Mutating a minibinder against a bacterial four helix bundle protein

The surface that the binder covered on its target, a bacterial four helix bundle protein, took in the N-terminal segment, a central loop with its flanking helices, and one face of the C-terminal helix. It mixed nonpolar side chains with lysines and arginines. All structures and binding outcomes described here were computed, not measured.

Target sequence: MQNFTLYQKIDDMSNYLFPVVERFPKSEKFALCTQIKNCVHTMIMNVIRMQKIHPKNIREKLRWARETDCRLEMLQHFIRHAHSRRYLSNKRLRLITEKLVELGRIIGGLIRRFSGAHS

Starting minibinder, 89 residues: MDEEFKELAELLEIAFLSGDAKAALEEFYEAGKKRGYTDNEIVEKYLDSVDFEKLKEEGFNITREQMEEAVRQALKEFKKENGIEDDDE

The predicted pose of the binder on its target:
Amino acid sequence: MQNFTLYQKIDDMSNYLFPVVERFPKSEKFALCTQIKNCVHTMIMNVIRMQKIHPKNIREKLRWARETDCRLEMLQHFIRHAHSRRYLSNKRLRLITEKLVELGRIIGGLIRRFSGAHS
Amino acid sequence: MDEEFKELAELLEIAFLSGDAKAALEEFYEAGKKRGYTDNEIVEKYLDSVDFEKLKEEGFNITREQMEEAVRQALKEFKKENGIEDDDE
Repeated sequence: MQNFTLYQKIDDMSNYLFPVVERFPKSEKFALCTQIKNCVHTMIMNVIRMQKIHPKNIREKLRWARETDCRLEMLQHFIRHAHSRRYLSNKRLRLITEKLVELGRIIGGLIRRFSGAHS
Repeated sequence: MDEEFKELAELLEIAFLSGDAKAALEEFYEAGKKRGYTDNEIVEKYLDSVDFEKLKEEGFNITREQMEEAVRQALKEFKKENGIEDDDE
């Protein structure tokens, strides 16, 4: 059950994703591989920021939910780029995409919940 | 449930969805015990306060059973950390 939190879902995704990107060609070690890892680590940091904000402070939680969503979009961009370069098989792309779609649903749900709290 | 207790349930839900639920659970549990509820009644009142169909529409894939498991596990940990035994049922 604790695995339904946004933090845990991102952490689980990173445990799958990072070994995969580490297999990219060596020329990408300080390029696409690093960009993907940094993007995921920024998402984790934004979620930690959101977690530290008191539940009553909906506006600040919304800010960091939106920042996390922005980074998820960038991550999706990097993943599509890696696939276009043939670094990812169709099977690996499908598995990664399923994890990113789940993250997107959760982040979107938080944004909708926090945005509706002003109504 | 009274308005104060309902507000605590809402804060607990937000904490489960977006943060660490420990402090919110402690506050909700203490408020429930003050009102004379058993541990099981406290858990059930929280779960009854959550609109799981709305959560699904909002994009959370969380069932009542999954939320119950999370609440009961968090409660178990809270009670262990505070030396709280037994449940009245």

Each variant was made from the best design so far and compared with it. All mutations were in the binder.

Ser18Leu + Lys54Glu produced much tighter predicted binding than the starting design. In binder helix 1, Ser18 had touched target Met50 and hydrogen bonded to target Lys61. Leucine stayed against Met50, a suitably greasy partner, and made a backbone hydrogen bond to target Gln51. Nearby, binder Leu17 gained a main-chain hydrogen bond with target Leu6, although binder Ile14 and Phe60 lost some packing. Position 54, in helix 4, had no steady contact before or after, so leucine was the likelier contributor. Both mutations were carried forward.

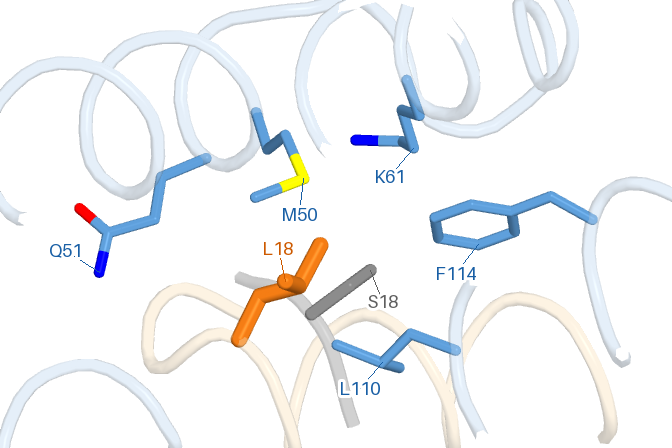
Ser18Leu, with the old side chain in gray, the new one in orange, and target residues including Met50, Gln51 and Lys61 in blue. Dashes in these pictures mark polar contacts in a single prediction; the discussion ignores those that don't recur across predictions.

Carrying Glu58Asp + Gly59Ala + Ile62Val, the binder was improved in predicted binding. Glu58, in helix 4, had formed a salt bridge with target Arg113. The shorter aspartate paired with both Arg112 and Arg113, while giving up a backbone hydrogen bond to target Ile106. In the following binder loop, Ala59 rested on target Arg105, which glycine had only grazed, and Val62 kept isoleucine's contact with target Phe4. Better charge pairing and the added methyl group may both have helped. All three mutations were kept.

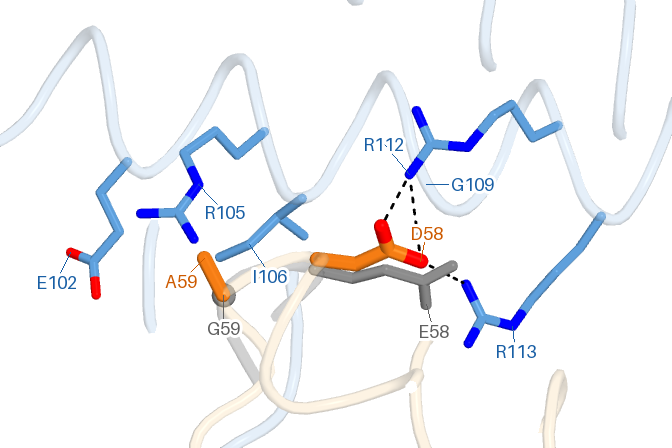
Glu58Asp + Gly59Ala beside target Arg105, Ile106, Arg112 and Arg113.

The computed binding call for Ile14Tyr + Ala59Ser was a large loss. Ile14, in helix 1, had packed against target Phe114, and Ala59 against target Arg105. The variant could not be placed reliably on the target, so its contacts were unknown. Tyrosine's bulk, or a hydroxyl at either packing site, may have been unwelcome.

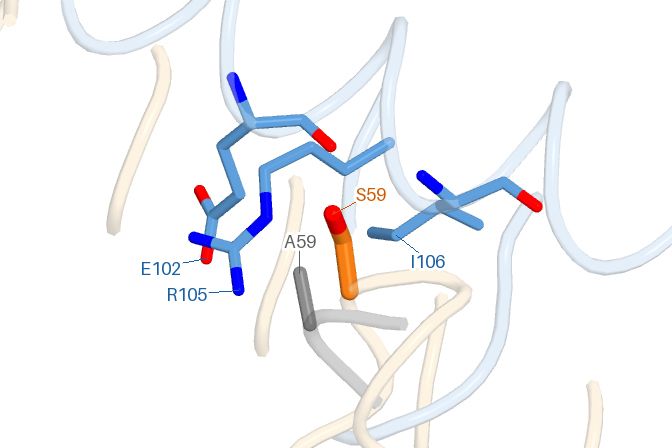
Ala59Ser laid onto the earlier pose, near target Glu102, Arg105 and Ile106.

For Ala15Asp + Lys22Met + Glu57Arg, the predicted binding outlook was positive. Ala15, in helix 1, had lacked a steady partner, whereas aspartate formed a salt bridge with target Lys61. Position 22, in helix 2, still made no lasting contact, and Arg57, in helix 4, retained a backbone hydrogen bond to target Arg105. Binder Glu27 also regained a salt bridge with target Lys56. Pairing acids with these lysines was a plausible explanation, though no mutation was tested alone. This became the best design so far.

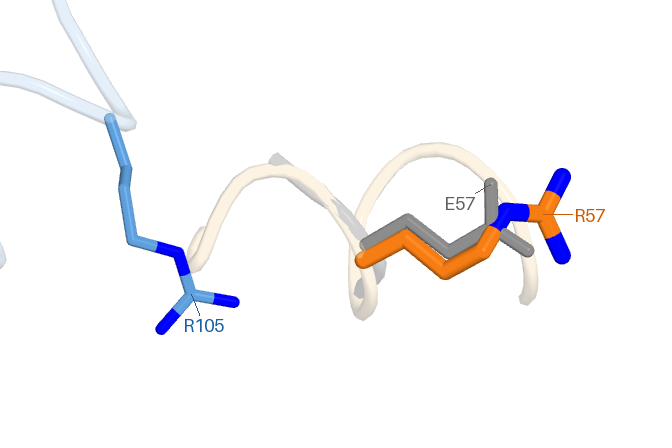
Glu57Arg next to target Arg105.

Modelled binding strength for the Ala24Asn + Glu54Gln + Gln66Thr variant seemed far lower than for the best design so far. Ala24, in helix 2, had sat against target Pro55, and Gln66, in helix 5, against target Phe4, while Glu54 only brushed target Arg113. No dependable bound arrangement emerged. Asparagine may have crowded the proline, or the short, branched threonine may have served Phe4 poorly.

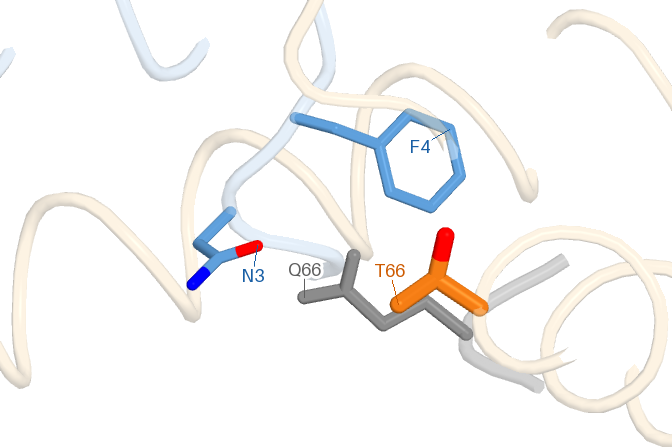
Gln66Thr superimposed on the earlier pose, with target Asn3 and Phe4.

Predicted engagement of the target by the Asp15Ser + Asp58Ala + Ala59Met variant waned sharply. Ser15 lost the salt bridge to target Lys61, and Ala58 lost those to target Arg112 and Arg113. Met59 lay on target Arg105 and Ile106, as alanine had, but binder Arg57 lost its backbone hydrogen bond. Removing carboxylates from a positively charged surface probably accounted for much of the decline.

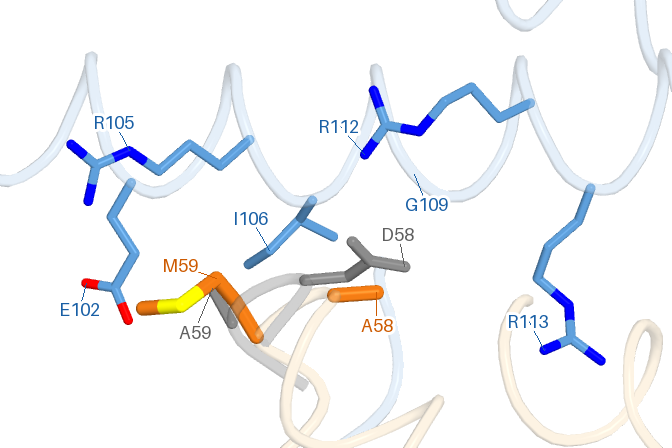
Asp58Ala + Ala59Met facing target Arg105, Ile106, Arg112 and Arg113.

What Leu18Glu + Leu55Met + Val62Leu produced was much weaker predicted binding. Glu18 retained leucine's contacts and added a salt bridge to target Lys61 and a main-chain hydrogen bond with target Tyr7. Position 55, in helix 4, still only skimmed target Arg113, and Leu62 stayed on target Phe4, although binder Met67 lost touch with that ring. The contacts did not readily explain the result. One possibility was the cost of stripping water from a carboxylate beside target Met50, which a new salt bridge need not repay.

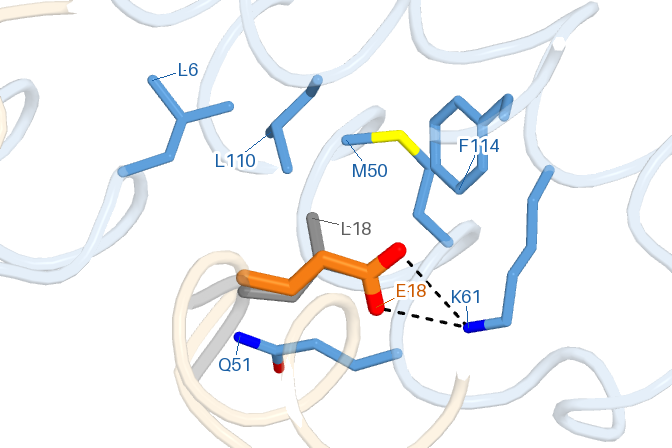
Leu18Glu among target Leu6, Met50, Gln51 and Lys61.

With Glu27Val + Ala59Val + Glu69Tyr, the binder was severely impaired in modelled binding. Glu27, in helix 2, had hydrogen bonded to target His54 and paired with target Lys56, while Glu69, in helix 5, scarcely reached target Gln2. The prediction gave no trustworthy complex. Valine could not have supplied Glu27's polar interactions, and its branching may have fitted poorly where Ala59 met the target helix.

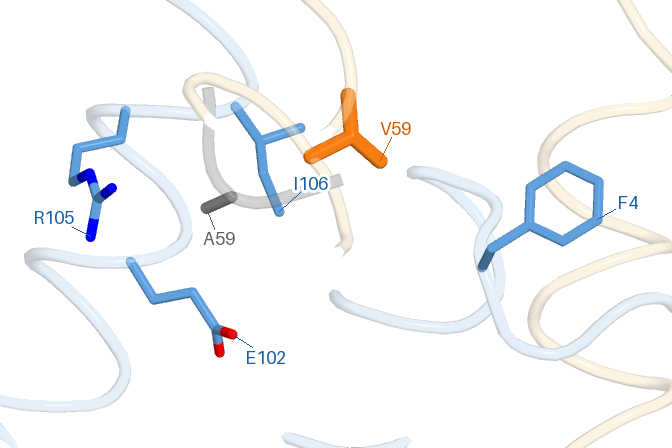
Ala59Val placed on the earlier pose, near target Phe4, Arg105 and Ile106.

The binding call for Leu55Tyr + Asp58Gln + Ala59Asp was a heavy predicted loss. Tyr55 remained peripheral, neutral Gln58 lost the salt bridges to target Arg112 and Arg113, and Asp59 made no steady contact where alanine had packed. The binder shifted, and its Leu17 came away from target Phe4 and Leu110. An acid at position 59 apparently could not stand in for one at 58.

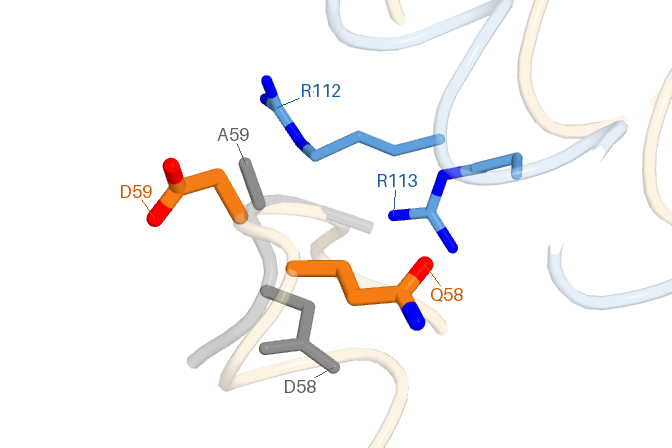
Asp58Gln + Ala59Asp with target Arg112 and Arg113, the old binder laid onto the new pose.

Leu17Phe + Glu27Arg had a strongly negative computed binding outlook. In helix 1, Phe17 kept leucine's contact with target Phe4 and its backbone bond with target Leu6, but no longer touched target Leu110. Arg27 lay against target His54 without the former hydrogen bond and put a positive charge near target Lys56. Poorer nonpolar fit and charge repulsion could each have contributed.

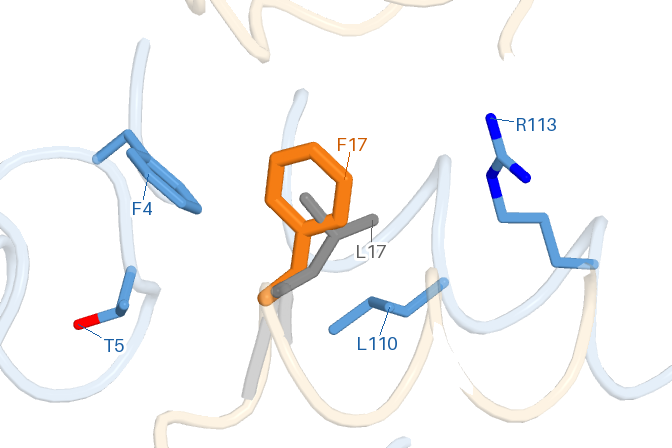
Leu17Phe beside target Phe4, Thr5, Leu110 and Arg113.

For Leu11Glu + Phe78Val, predicted binding strength seemed far below that of the best design so far. Leu11, in helix 1, had nestled against target Pro55, Lys56 and Ile58, whereas Phe78, in helix 5, had no steady target contact. The variant's position on the target was unresolved. A charge may have spoiled leucine's packing site, and shrinking Phe78 may have disturbed the binder's own fold.

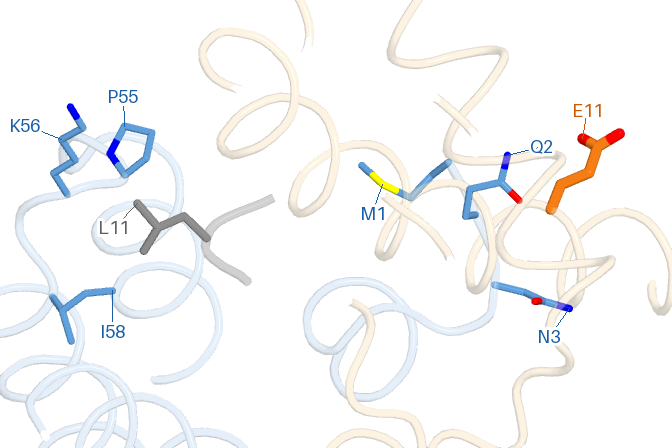
Leu11Glu overlaid on the earlier pose, with target Pro55, Lys56 and Ile58.

Modelled engagement by the Asp15Gly + Ala21Pro + Glu27Leu variant persisted about unchanged. Gly15 gave up the salt bridge to target Lys61, and position 21, in helix 2, remained without a steady partner. Leu27 traded glutamate's polar interactions for packing against target Pro55 and Lys56, while binder Asp20 gained a salt bridge with target Lys52. The acids at 15 and 27 thus appeared replaceable, at least when other contacts compensated. These mutations were not carried forward.

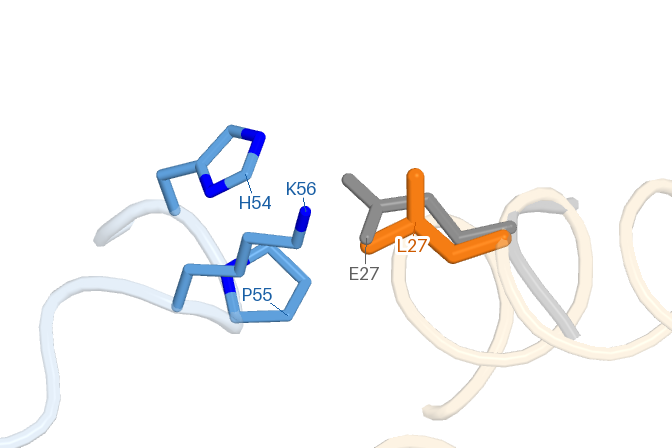
Leucine from Glu27Leu alongside target His54, Pro55 and Lys56.

Phe16Leu + Ala70Arg produced weaker predicted binding. Position 16, in helix 1, only grazed target Phe4 and Thr5 with either side chain. Ala70, in helix 5, had touched target Gln2 and Phe4, and arginine kept only Phe4. A long, charged side chain may have suited this spot less well, though the small change in contacts left the cause uncertain.

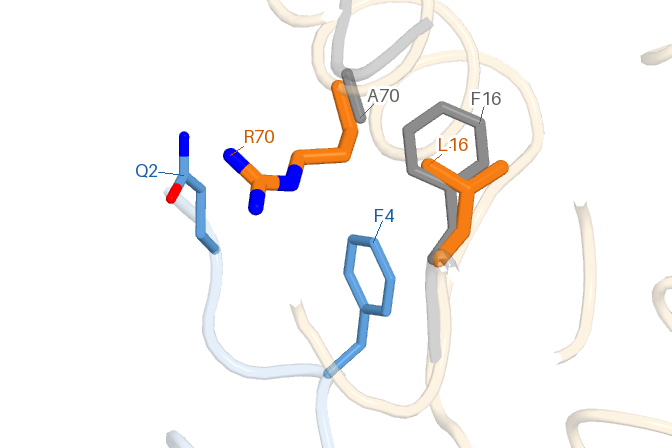
Phe16Leu + Ala70Arg with target Gln2 and Phe4.

Carrying Asp58Ser + Ala59Phe, the binder was impaired in computed binding. Serine lost the salt bridges to target Arg112 and Arg113, and phenylalanine, for all its size, reached the same partners as alanine. Binder Leu17 left target Leu110, and binder Arg57 lost its backbone hydrogen bond, as it had in the Met59 variant. Added bulk did not seem to make up for the missing charge.

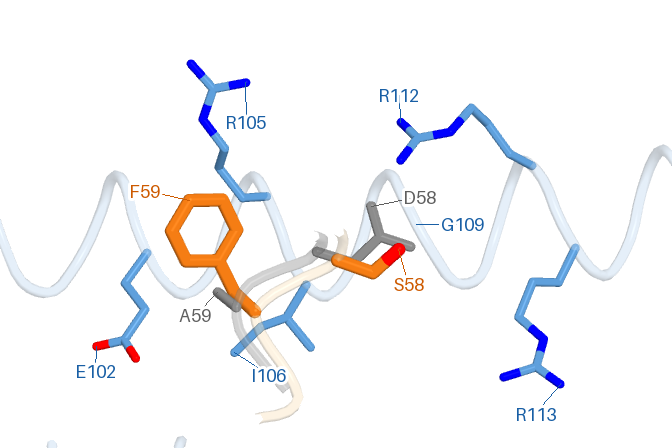
Asp58Ser + Ala59Phe opposite target Arg105, Ile106, Arg112 and Arg113.

The predicted binding call for Leu11Met + Glu54Ala + Asp58Asn was a loss. Met11 held target Pro55 and Lys56 but not Ile58, and Ala54 gave up only a glancing contact. Asn58 still lay on target Gly109, but offered a hydrogen bond to target Arg112 in place of the salt bridges. Because asparagine closely matches aspartate in shape, this suggested that the charge mattered, although Met11 may have shared the cost.

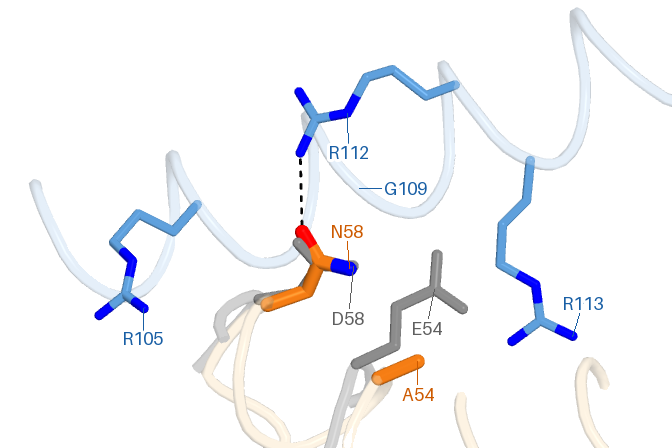
Glu54Ala + Asp58Asn near target Gly109, Arg112 and Arg113.

The modelled binding outlook for Leu17Val + Asp20Met + Asp58Arg was strongly negative. Leu17 had spanned target Phe4 and Leu110, and Asp20, in a binder loop, had leaned on target Gln51. No convincing placement was found. Valine may have been too short for leucine's role, and Arg58 would probably have repelled the target arginines that aspartate attracted.

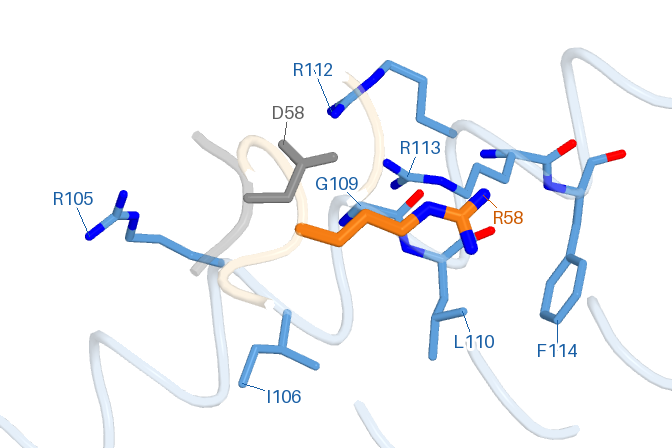
Asp58Arg set onto the earlier pose, with target Gly109, Arg112 and Arg113.

Predicted binding strength for Arg57Pro + Phe60Tyr + Ala70Lys seemed much lower than for the best design so far. Proline, which tends to disrupt helices, lost position 57's backbone hydrogen bond to target Arg105. Phe60, in the binder loop, had covered target Ile106 and Leu110. Tyrosine kept Ile106 but exchanged Leu110 for target Phe4, perhaps to accommodate its hydroxyl. Lys70, like arginine before it, lost target Gln2. Any of these changes could have contributed.

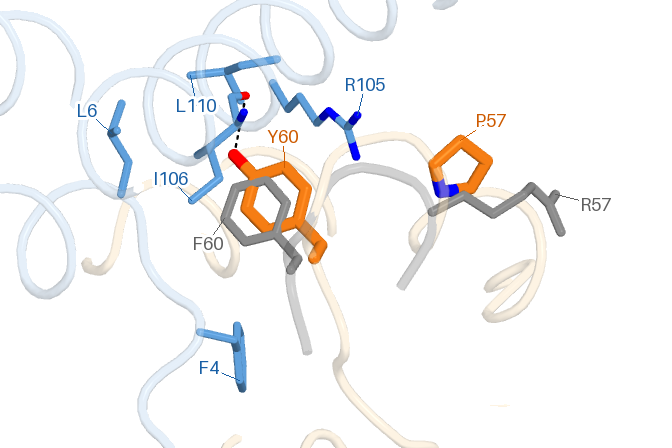
Arg57Pro + Phe60Tyr among target Phe4, Arg105, Ile106 and Leu110.

The best design overall carried Ala15Asp + Ser18Leu + Lys22Met + Lys54Glu + Glu57Arg + Glu58Asp + Gly59Ala + Ile62Val. It was predicted to bind far better than the starting design, with a confidently modelled interface.

Final sequence: MDEEFKELAELLEIDFLLGDAMAALEEFYEAGKKRGYTDNEIVEKYLDSVDFEELKRDAFNVTREQMEEAVRQALKEFKKENGIEDDDE

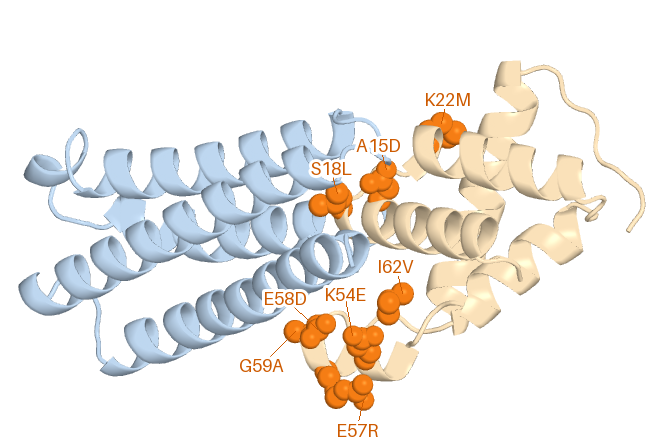
The final complex, with the target in pale blue, the binder in pale orange, and side chains that differ from the start as orange spheres.

Taken together, the predictions favored nonpolar packing supported by well-placed acids, although mutations always came in groups and each residue's role remained an inference. In binder helix 1, they favored Leu11 against target Pro55 and Ile58, Ile14 against Phe114, Leu17 across Phe4 and Leu110, and Leu18 against Met50. Binder Phe60 covered target Ile106 and Leu110, and binder Val62, Gln66, Met67 and Ala70 gathered around target Phe4. Small alanines were preferred at binder positions 24, 59 and 70.

The most consistent charge preference was for binder Asp58 facing target Arg112 and Arg113, since every variant that replaced it fared worse. Binder Asp15 and Glu27 suited target Lys61 and Lys56 but seemed more negotiable. The predictions disfavored variants that placed a positive charge at binder position 27, 58 or 70, put an acid in place of Leu11 or Leu18, enlarged Ala59, or introduced proline at position 57.